Designing an antibody Fv against a Spiroplasma stress response protein

Our target is an Asp23/Gls24 family envelope stress response protein from Spiroplasma, or possibly one domain of it.

Target sequence: MEKNSFESIANIVYSAVITVPGVAGFARLSEDDSGEESATLLITDYSQSIKLKQVEGKYVIDIFLILLEGSNIRDVSQEVQIRIKYELEKLESFPTDFTVNVHIQDLLV

Starting Fv: VH: EVQLQQSGPELVKPGASVKISCKASGYRSRYLDMNWVKQSPEKSLEWIGEMFPVNGSTTYNQNFKAKATLTVDQSSSTAYMQLKSLTSEDSAVYYCAREKESESGFWPNDLDVWGTGTTVTVSS VL: DIQMTQSPASLSASVGATVTITCRTSENIDEWLAWYQQRQGKSPQLLVYASEKLADGVPSRFSGSGSGTQYSLKINSLQSEDVARYYCQHALQVPITFGGGTQLEIK

Here is the predicted structure of the unmutated complex.
């Protein structure tokens, strides 16, 4: 896949995710050299929260999110997966066999 | 500065197993894959597999699925590779290597930090 | 698996010379190609990623280029410290594969 095509895929993923009720934003894990787990931060550059990789010809998408407190984590994560799959399956250049893994890093109060 | 400190050299008998450690210092990132690479005495490089520290999931080179097991202990920031049923063909230097952090979130299969290497010698 | 054919296998040149190492791939890798330098007794170090981008701290006399199935590493103004073994690697997908390596020596 060409480098420019990945930017388009990331934009589609972003657009799908922000439409899901219960999603507060995108997250990145940050760790310092003391080894202490740091607090998950909301970020505006979603490229730091989306990991797209090819594994044996299949795309694997890992996305890191923060949800609103009180959200049903399973239902929101499932809806995120569904919407991302729906939008990516419309692309003729994107393989139809791919995996979306949703990682919930924190809840926003 | 990020460093990957590997365990020391191993001299072992055929049929045995070894477990190589790779400790990250300087920082720990659970969303960057840890890779393992074999360097033969003839200096060829073969990718063994990768392990995603967030959940411990692994992807193996098919040639190494029966040979290697990759694990992580997140509390100590230490990745492990166990090699089993060793033969003389397994004598090599083994490296851990961290995938390069990507600013775009795409295809970080570049290996930007390499461990110090662990020499495994299988005696006859 | 994507096969990587690296040439030459060994190469000798004078200090100050310009040298080129090539890497051919069995299929298009969309410029997702890395180059590594391994000095004797040391671990490999990333020199170039994404075909053309220099890793931090790499001297500007190193440059990468190429597209599709053909890629090159160029070293201008060769220095004695550049004696090493060089490897290409595709970064398109896992499993990743490496070229056979090029041993660079000074005449």
């Amino acid at each position: 896949m060409e480098k420019n095509s990945f930017e388009s895929i990331a934009n589609i993923v972003y657009s799908a995710v922000i439409t899901v009720p219960g999603v507060a934003g995108f997250a990145r894990l940050s760790e310092d050299d003391s080894g202490e787990e740091s607090a998950t931060l909301l970020i505006t550059d979603y490229s730091q929260s989306i990991k797209l990789k090819q594994v044996e010809g299949k795309y694997v998408i890992d996305i890191f999110l923060i949800l609103l407190e009180g959200s049903n984590i399973r239902d929101v994560s499932q809806e995120v997966q569904i919407r991302i799959k729906y939008e990516l399956e419309k692309l003729e250049s994107f393989p139809t066999d791919f995996t979306v893994n949703v990682h919930i890093q924190d809840l926003l109060v | 500065e990020v460093q990957l400190q590997q365990s020391g050299p191993e001299l072992v008998k055929p049929g045995a197993s070894v477990k190589i450690s790779c400790k990250a210092s300087g920082y720990r990132s659970r969303y960057l894959d840890m890779n393992w690479v074999k360097q033969s005495p003839e200096k060829s490089l073969e990718w063994i597999g990768e392990m995603f520290p967030v959940n411990g999931s692994t992807t193996y080179n098919q040639n190494f699925k029966a040979k290697a097991t990759l694990t992580v202990d997140q509390s100590s920031s230490t990745a492990y590779m166990q090699l089993k049923s060793l033969t003389s063909e397994d004598s090599a230097v083994y490296y851990c290597a961290r995938e390069k952090e990507s600013e775009s979130g795409f295809w970080p299969n570049d290996l930007d930090v390499w461990g110090t290497g662990t020499t495994v010698t299988v005696s006859s | 698996d994507i096969q990587m054919t690296q040439s030459p296998a060994s190469l000798s040149a004078s200090v100050g010379a310009t040298v080129t190492i090539t890497c051919r791939t069995s299929e298009n890798i969309d410029e997702w190609l890395a180059w590594y330098q391994q000095r004797q007794g040391k671990s490999p170090q990333l020199l170039v990623y994404a075909s053309e981008k220099l890793a931090d701290g790499v001297p500007s006399r190193f440059s990468g280029s190429g597209s599709g199935t053909q890629y090159s590493l160029k070293i201008n103004s060769l220095q004695s410290e550049d004696v090493a073994r060089y490897y290409c690697q595709h970064a398109l997908q896992v499993p990743i594969t490496f070229g056979g390596g090029t041993q660079l020596e000074i005449k």

The site combines the strand from I50 to V55, helical residues including F6, a nearby patch at F64, and the loop around L29. Binder residues are marked HC for heavy chain or LC for light chain, numbered sequentially along each; unmarked residues are the target's. Each variant is compared with the parent, the best design so far. All structures and outcomes here are model predictions, untested by experiment.

1. For this binder, HC V54->L/LC V94->L/LC I96->V is predicted to help binding. In CDR-H2, the longer HC L54 rests against F64, which valine only grazed. LC L94 keeps its backbone hydrogen bonds to Q54 and E56 and its packing on V55, while LC 96 has no steady contact either way. Better hydrophobic reach is a plausible reason, though no edit is isolated. This becomes the parent.

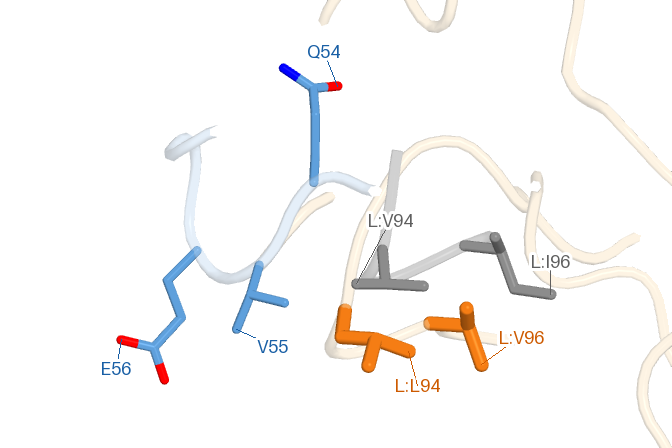
LC V94->L/LC I96->V beside Q54, V55 and E56, with old side chains gray, new ones orange and target residues blue. Here and below, any dashes link polar atoms that lie close in one sampled model; the description keeps to bonds found in a majority of the models.

2. Following LC D30->H, the complex shows essentially unchanged predicted binding. Both side chains in CDR-L1 merely brush M1, so there is probably little to gain or lose. The parent stays.

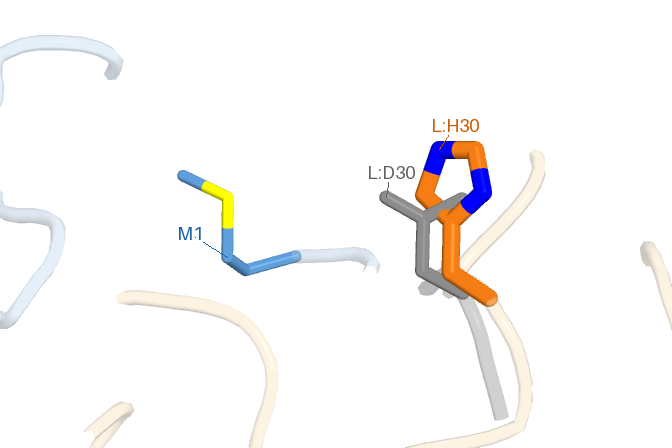
LC D30->H beside M1.

3. Incorporating HC E101->S is not expected to alter affinity. This CDR-H3 glutamate only skims L29, E31 and Q48, and serine makes no lasting contact. The charge looks dispensable, and we keep the parent.

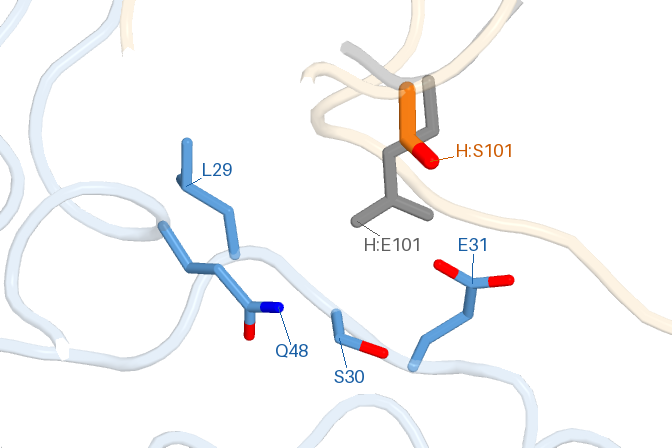
HC E101->S with L29, S30, E31 and Q48.

4. Computationally, the binder carrying HC G105->V binds better than the parent. Glycine at this CDR-H3 position offers only a backbone hydrogen bond to L52. Valine keeps it and nestles against F6, A10, S47 and I50, apparently filling a largely hydrophobic space between helices and strand. In CDR-H1, HC R30 also gains a salt bridge to E31. We carry this single edit forward.

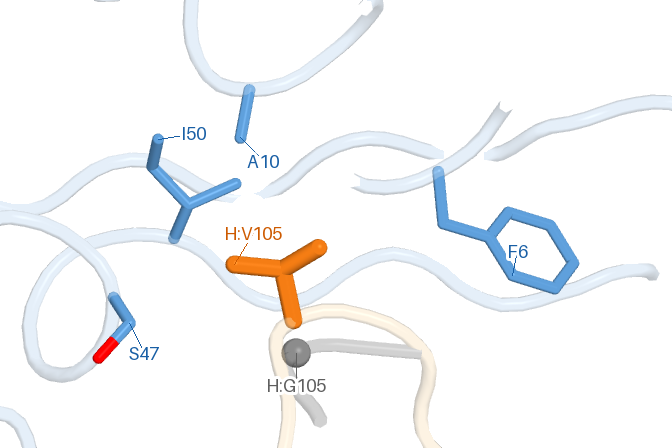
HC G105->V with F6, A10, S47 and I50.

5. For this binder, HC F106->L/HC W107->F is predicted to hinder binding severely. In the parent, HC F106 lies against F6, L52, K53 and Y59, while HC W107 covers L29, K51 and K53 and pairs its backbone with L52. The variant cannot be placed reliably, so its contacts are unknown. Shrinking both side chains may undermine the center of the interface. We discard it.

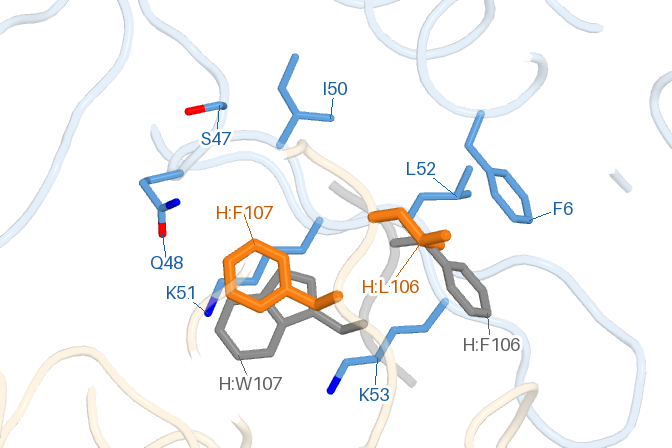
HC F106->L/HC W107->F with F6 and target residues from S47 to K53.

6. Following HC R30->K/HC D33->N, predicted binding is about the same. In CDR-H1, lysine drops the salt bridge to E31, and neutral asparagine gives up those to K51 and K53. HC E50 loses its bridge to K53 too. These charge pairs may contribute little because water competes for them. The parent remains.

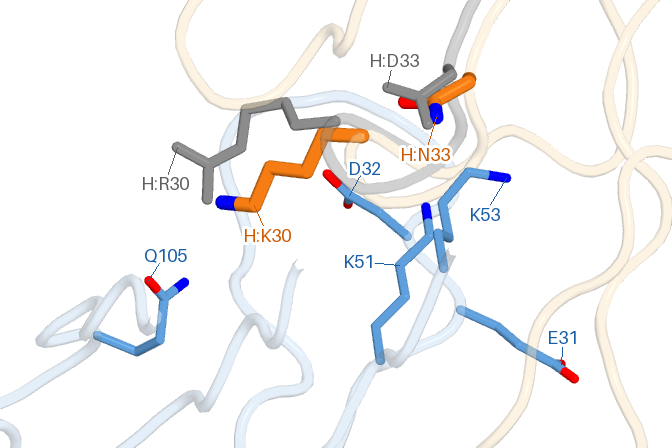
HC R30->K/HC D33->N with E31, D32, K51, K53 and Q105.

7. Incorporating HC Y31->V/HC F106->H/HC N109->V is expected to reduce affinity sharply. Valine at HC 31 loses the tyrosine's contacts with the L29 loop, K51, F64 and Q105. The more polar HC H106 retains only F6, and HC V109 forfeits a hydrogen bond to K53. Lost aromatic packing is a likely cause, but we cannot divide the blame. None is kept.

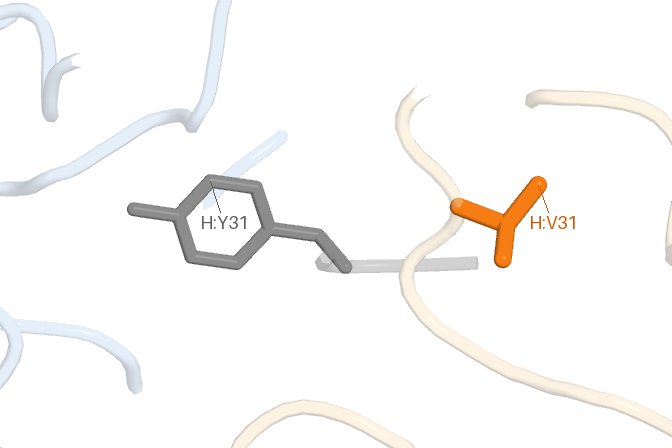
HC Y31->V, with the old binder overlaid on the new pose and no target residue near enough to draw.

8. Computationally, the binder carrying HC S29->Y/HC R30->E/HC E50->N binds comparably to the parent. None of the new residues holds onto the target. The bridges from HC 30 to E31 and from HC 50 in CDR-H2 to K53 disappear, while LC E31 gains one to K3. Individual salt bridges again seem expendable, and the parent stands.

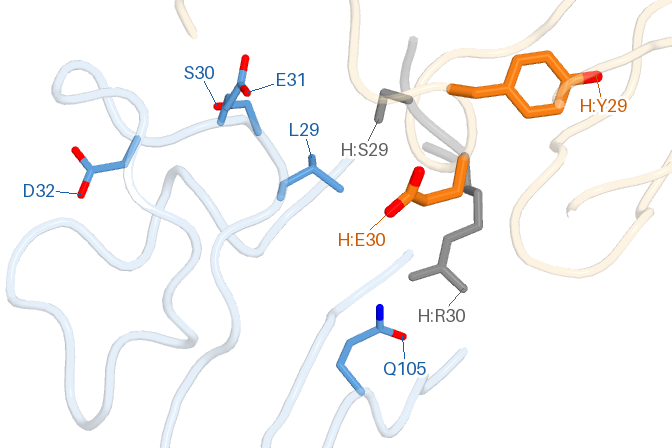
HC S29->Y/HC R30->E with the L29 to D32 loop and Q105.

9. For this binder, HC F106->M/HC N109->H greatly hinders predicted binding. Methionine still reaches F6 and L52, but not K53 or Y59. Histidine leans on K53 where asparagine hydrogen-bonded, and the CDR-H1 contacts rearrange. A flexible chain may be a poor substitute for the flat ring, although the HC 109 edit could also matter. We stay with the parent.

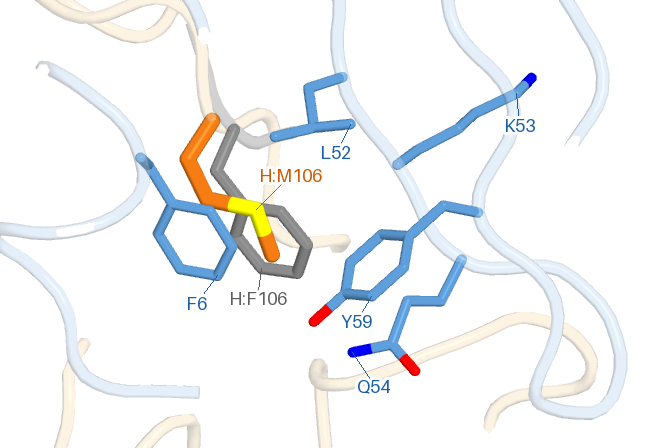
HC F106->M with F6, L52, K53, Q54 and Y59.

10. Following LC L92->I, the complex shows no real change in predicted binding. Either isomer makes only glancing contact with Q54 from CDR-L3, so the branching probably matters little. The edit is not retained.

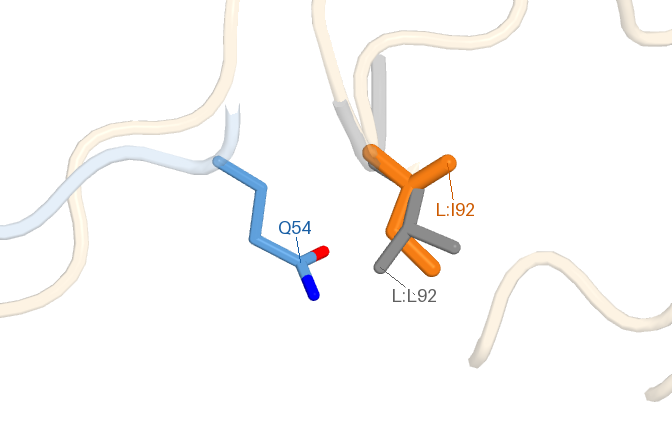
LC L92->I beside Q54.

11. Incorporating HC L32->H/HC N55->T is expected to boost affinity. HC 32 has no steady target contact before or after. In CDR-H2, asparagine hardly reaches H103, whereas threonine, with its methyl group, sits against both H103 and F64. Elsewhere, HC R28 settles on E31 and HC F52 on K51, while HC Y31 leaves K51 and F64. The threonine packing may explain the gain, but an indirect effect of histidine is possible. This is our new parent.

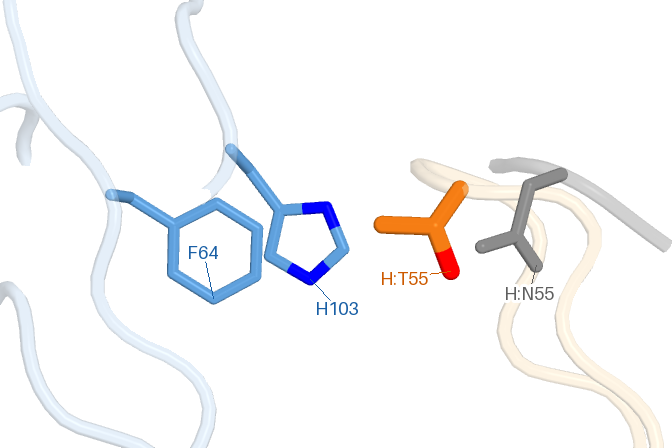
HC N55->T with F64 and H103.

12. Computationally, the binder carrying HC Y31->R performs much like the parent. Tyrosine lies on L29 and S30. Arginine keeps L29 and reaches Q48, hydrogen-bonding to its backbone. It looks like an even trade, so tyrosine stays.

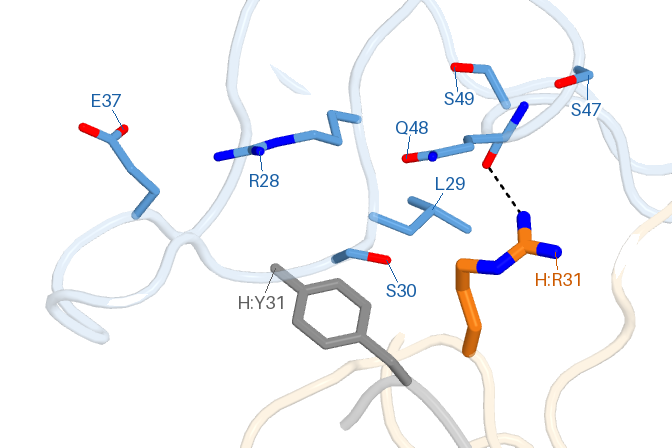
HC Y31->R with nearby residues including L29, S30 and Q48.

13. For this binder, HC L54->M is predicted to be binding-neutral. Methionine preserves the F64 packing and adds L29, but HC R28 now comes close to the like-charged target R28. Either long hydrophobic side chain seems to serve, and we keep leucine.

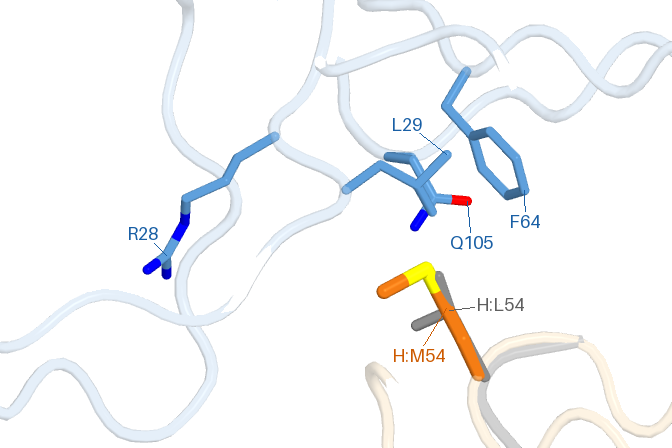
HC L54->M with R28, L29, F64 and Q105.

14. Following HC E101->P, modelled binding is essentially unchanged. Neither residue engages the target consistently, and CDR-H3 appears to tolerate proline's backbone constraint here. The parent continues.

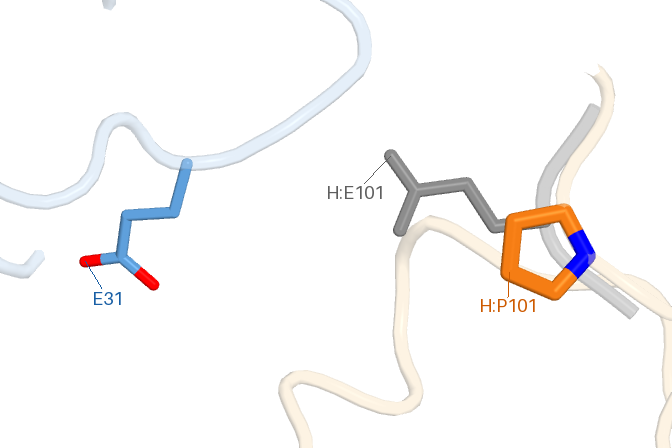
HC E101->P near E31.

15. Incorporating HC Y31->R/HC S104->D/LC D30->E should leave predicted affinity about where it is. Arginine again exchanges S30 for Q48. HC D104 brushes F6, as serine did, and nears K3 without forming a salt bridge. LC E30 preserves the hydrogen bond to the M1 backbone. Nothing is carried forward.

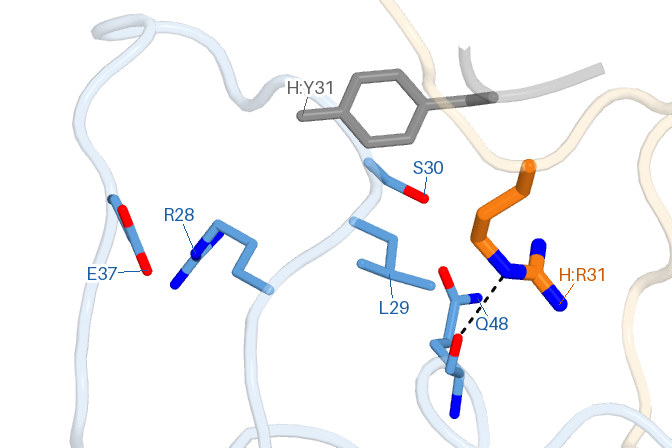
HC Y31->R with R28, L29, S30, E37 and Q48.

16. Computationally, the binder carrying HC Y31->F binds on a par with the parent. Phenylalanine covers L29 and S30 just as tyrosine does, suggesting that the hydroxyl is unnecessary in this pose. The parent is unchanged.

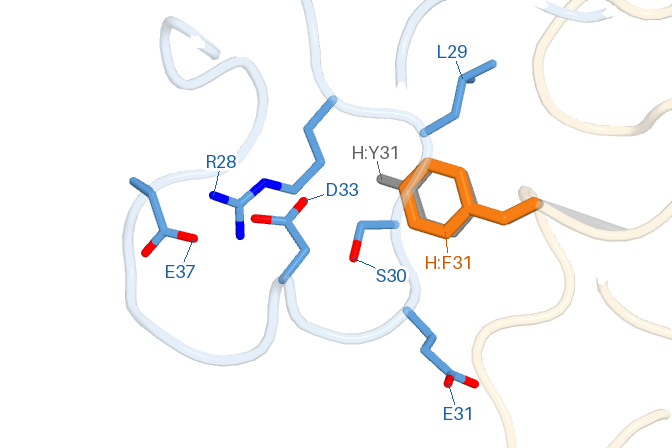
HC Y31->F with nearby residues including L29, S30 and E31.

17. For this binder, HC R28->I/HC R30->Y/LC P95->T is predicted to hinder binding heavily. Isoleucine loses the arginine's packing and hydrogen bond to the E31 backbone. HC 30 has no stable contact either way, and LC 95 loses only a faint touch on E56. HC T55 also slips off F64, and HC F52 off K51. These losses may not explain so large a drop; removing the CDR-L3 proline could also reshape that loop. We reject the variant.

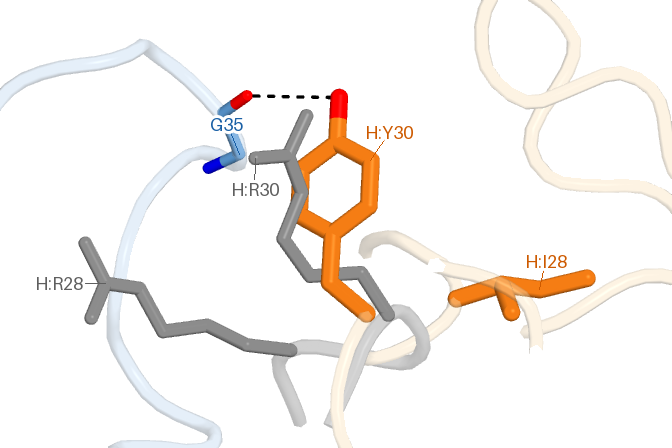
HC R28->I/HC R30->Y near G35, with the old binder overlaid on the new pose.

The best design is therefore variant 11, carrying HC L32->H/HC V54->L/HC N55->T/HC G105->V/LC V94->L/LC I96->V. It is predicted to bind far better than the starting Fv, with a confidently modelled interface.

Final Fv: VH: EVQLQQSGPELVKPGASVKISCKASGYRSRYHDMNWVKQSPEKSLEWIGEMFPLTGSTTYNQNFKAKATLTVDQSSSTAYMQLKSLTSEDSAVYYCAREKESESVFWPNDLDVWGTGTTVTVSS VL: DIQMTQSPASLSASVGATVTITCRTSENIDEWLAWYQQRQGKSPQLLVYASEKLADGVPSRFSGSGSGTQYSLKINSLQSEDVARYYCQHALQLPVTFGGGTQLEIK

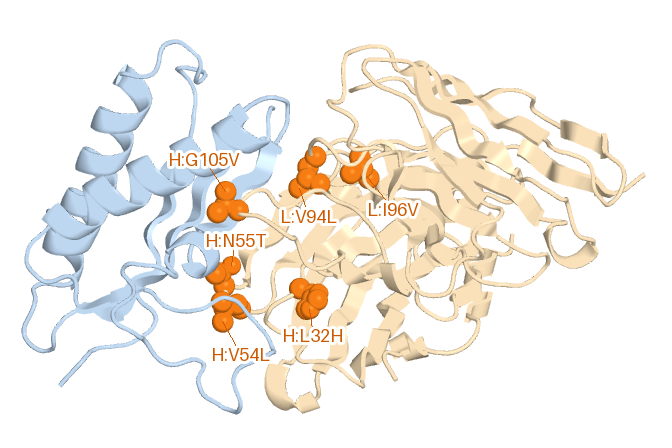
The final complex, with the target pale blue, the binder pale orange and side chains that differ from the start as orange spheres.

So what does this target want? The predictions favor hydrophobic packing around backbone hydrogen bonds to its strand, made by HC 105 and HC 107 at L52 and by LC 94 at Q54 and E56. The clearest preference is for a small branched side chain, valine, at HC 105, against F6 and I50. Beside it they favor phenylalanine at HC 106 and tryptophan at HC 107. The F64 and H103 patch suits leucine or methionine at HC 54 and threonine at HC 55, though those gains come with other edits.

HC 31 accepts tyrosine, phenylalanine or arginine against L29, and HC 101 and LC 30 are permissive. Acidic residues at HC 33, 50 and 99 complement the K51 and K53 region, but neutralizing HC 33 or HC 50 costs little in the combinations tried. Above all, the predictions argue against replacing HC F106: every variant that does so fares far worse, although none changes it alone. They also counsel caution with HC W107, HC N109, HC R28 and LC P95, and with valine at HC 31, all implicated only in combination.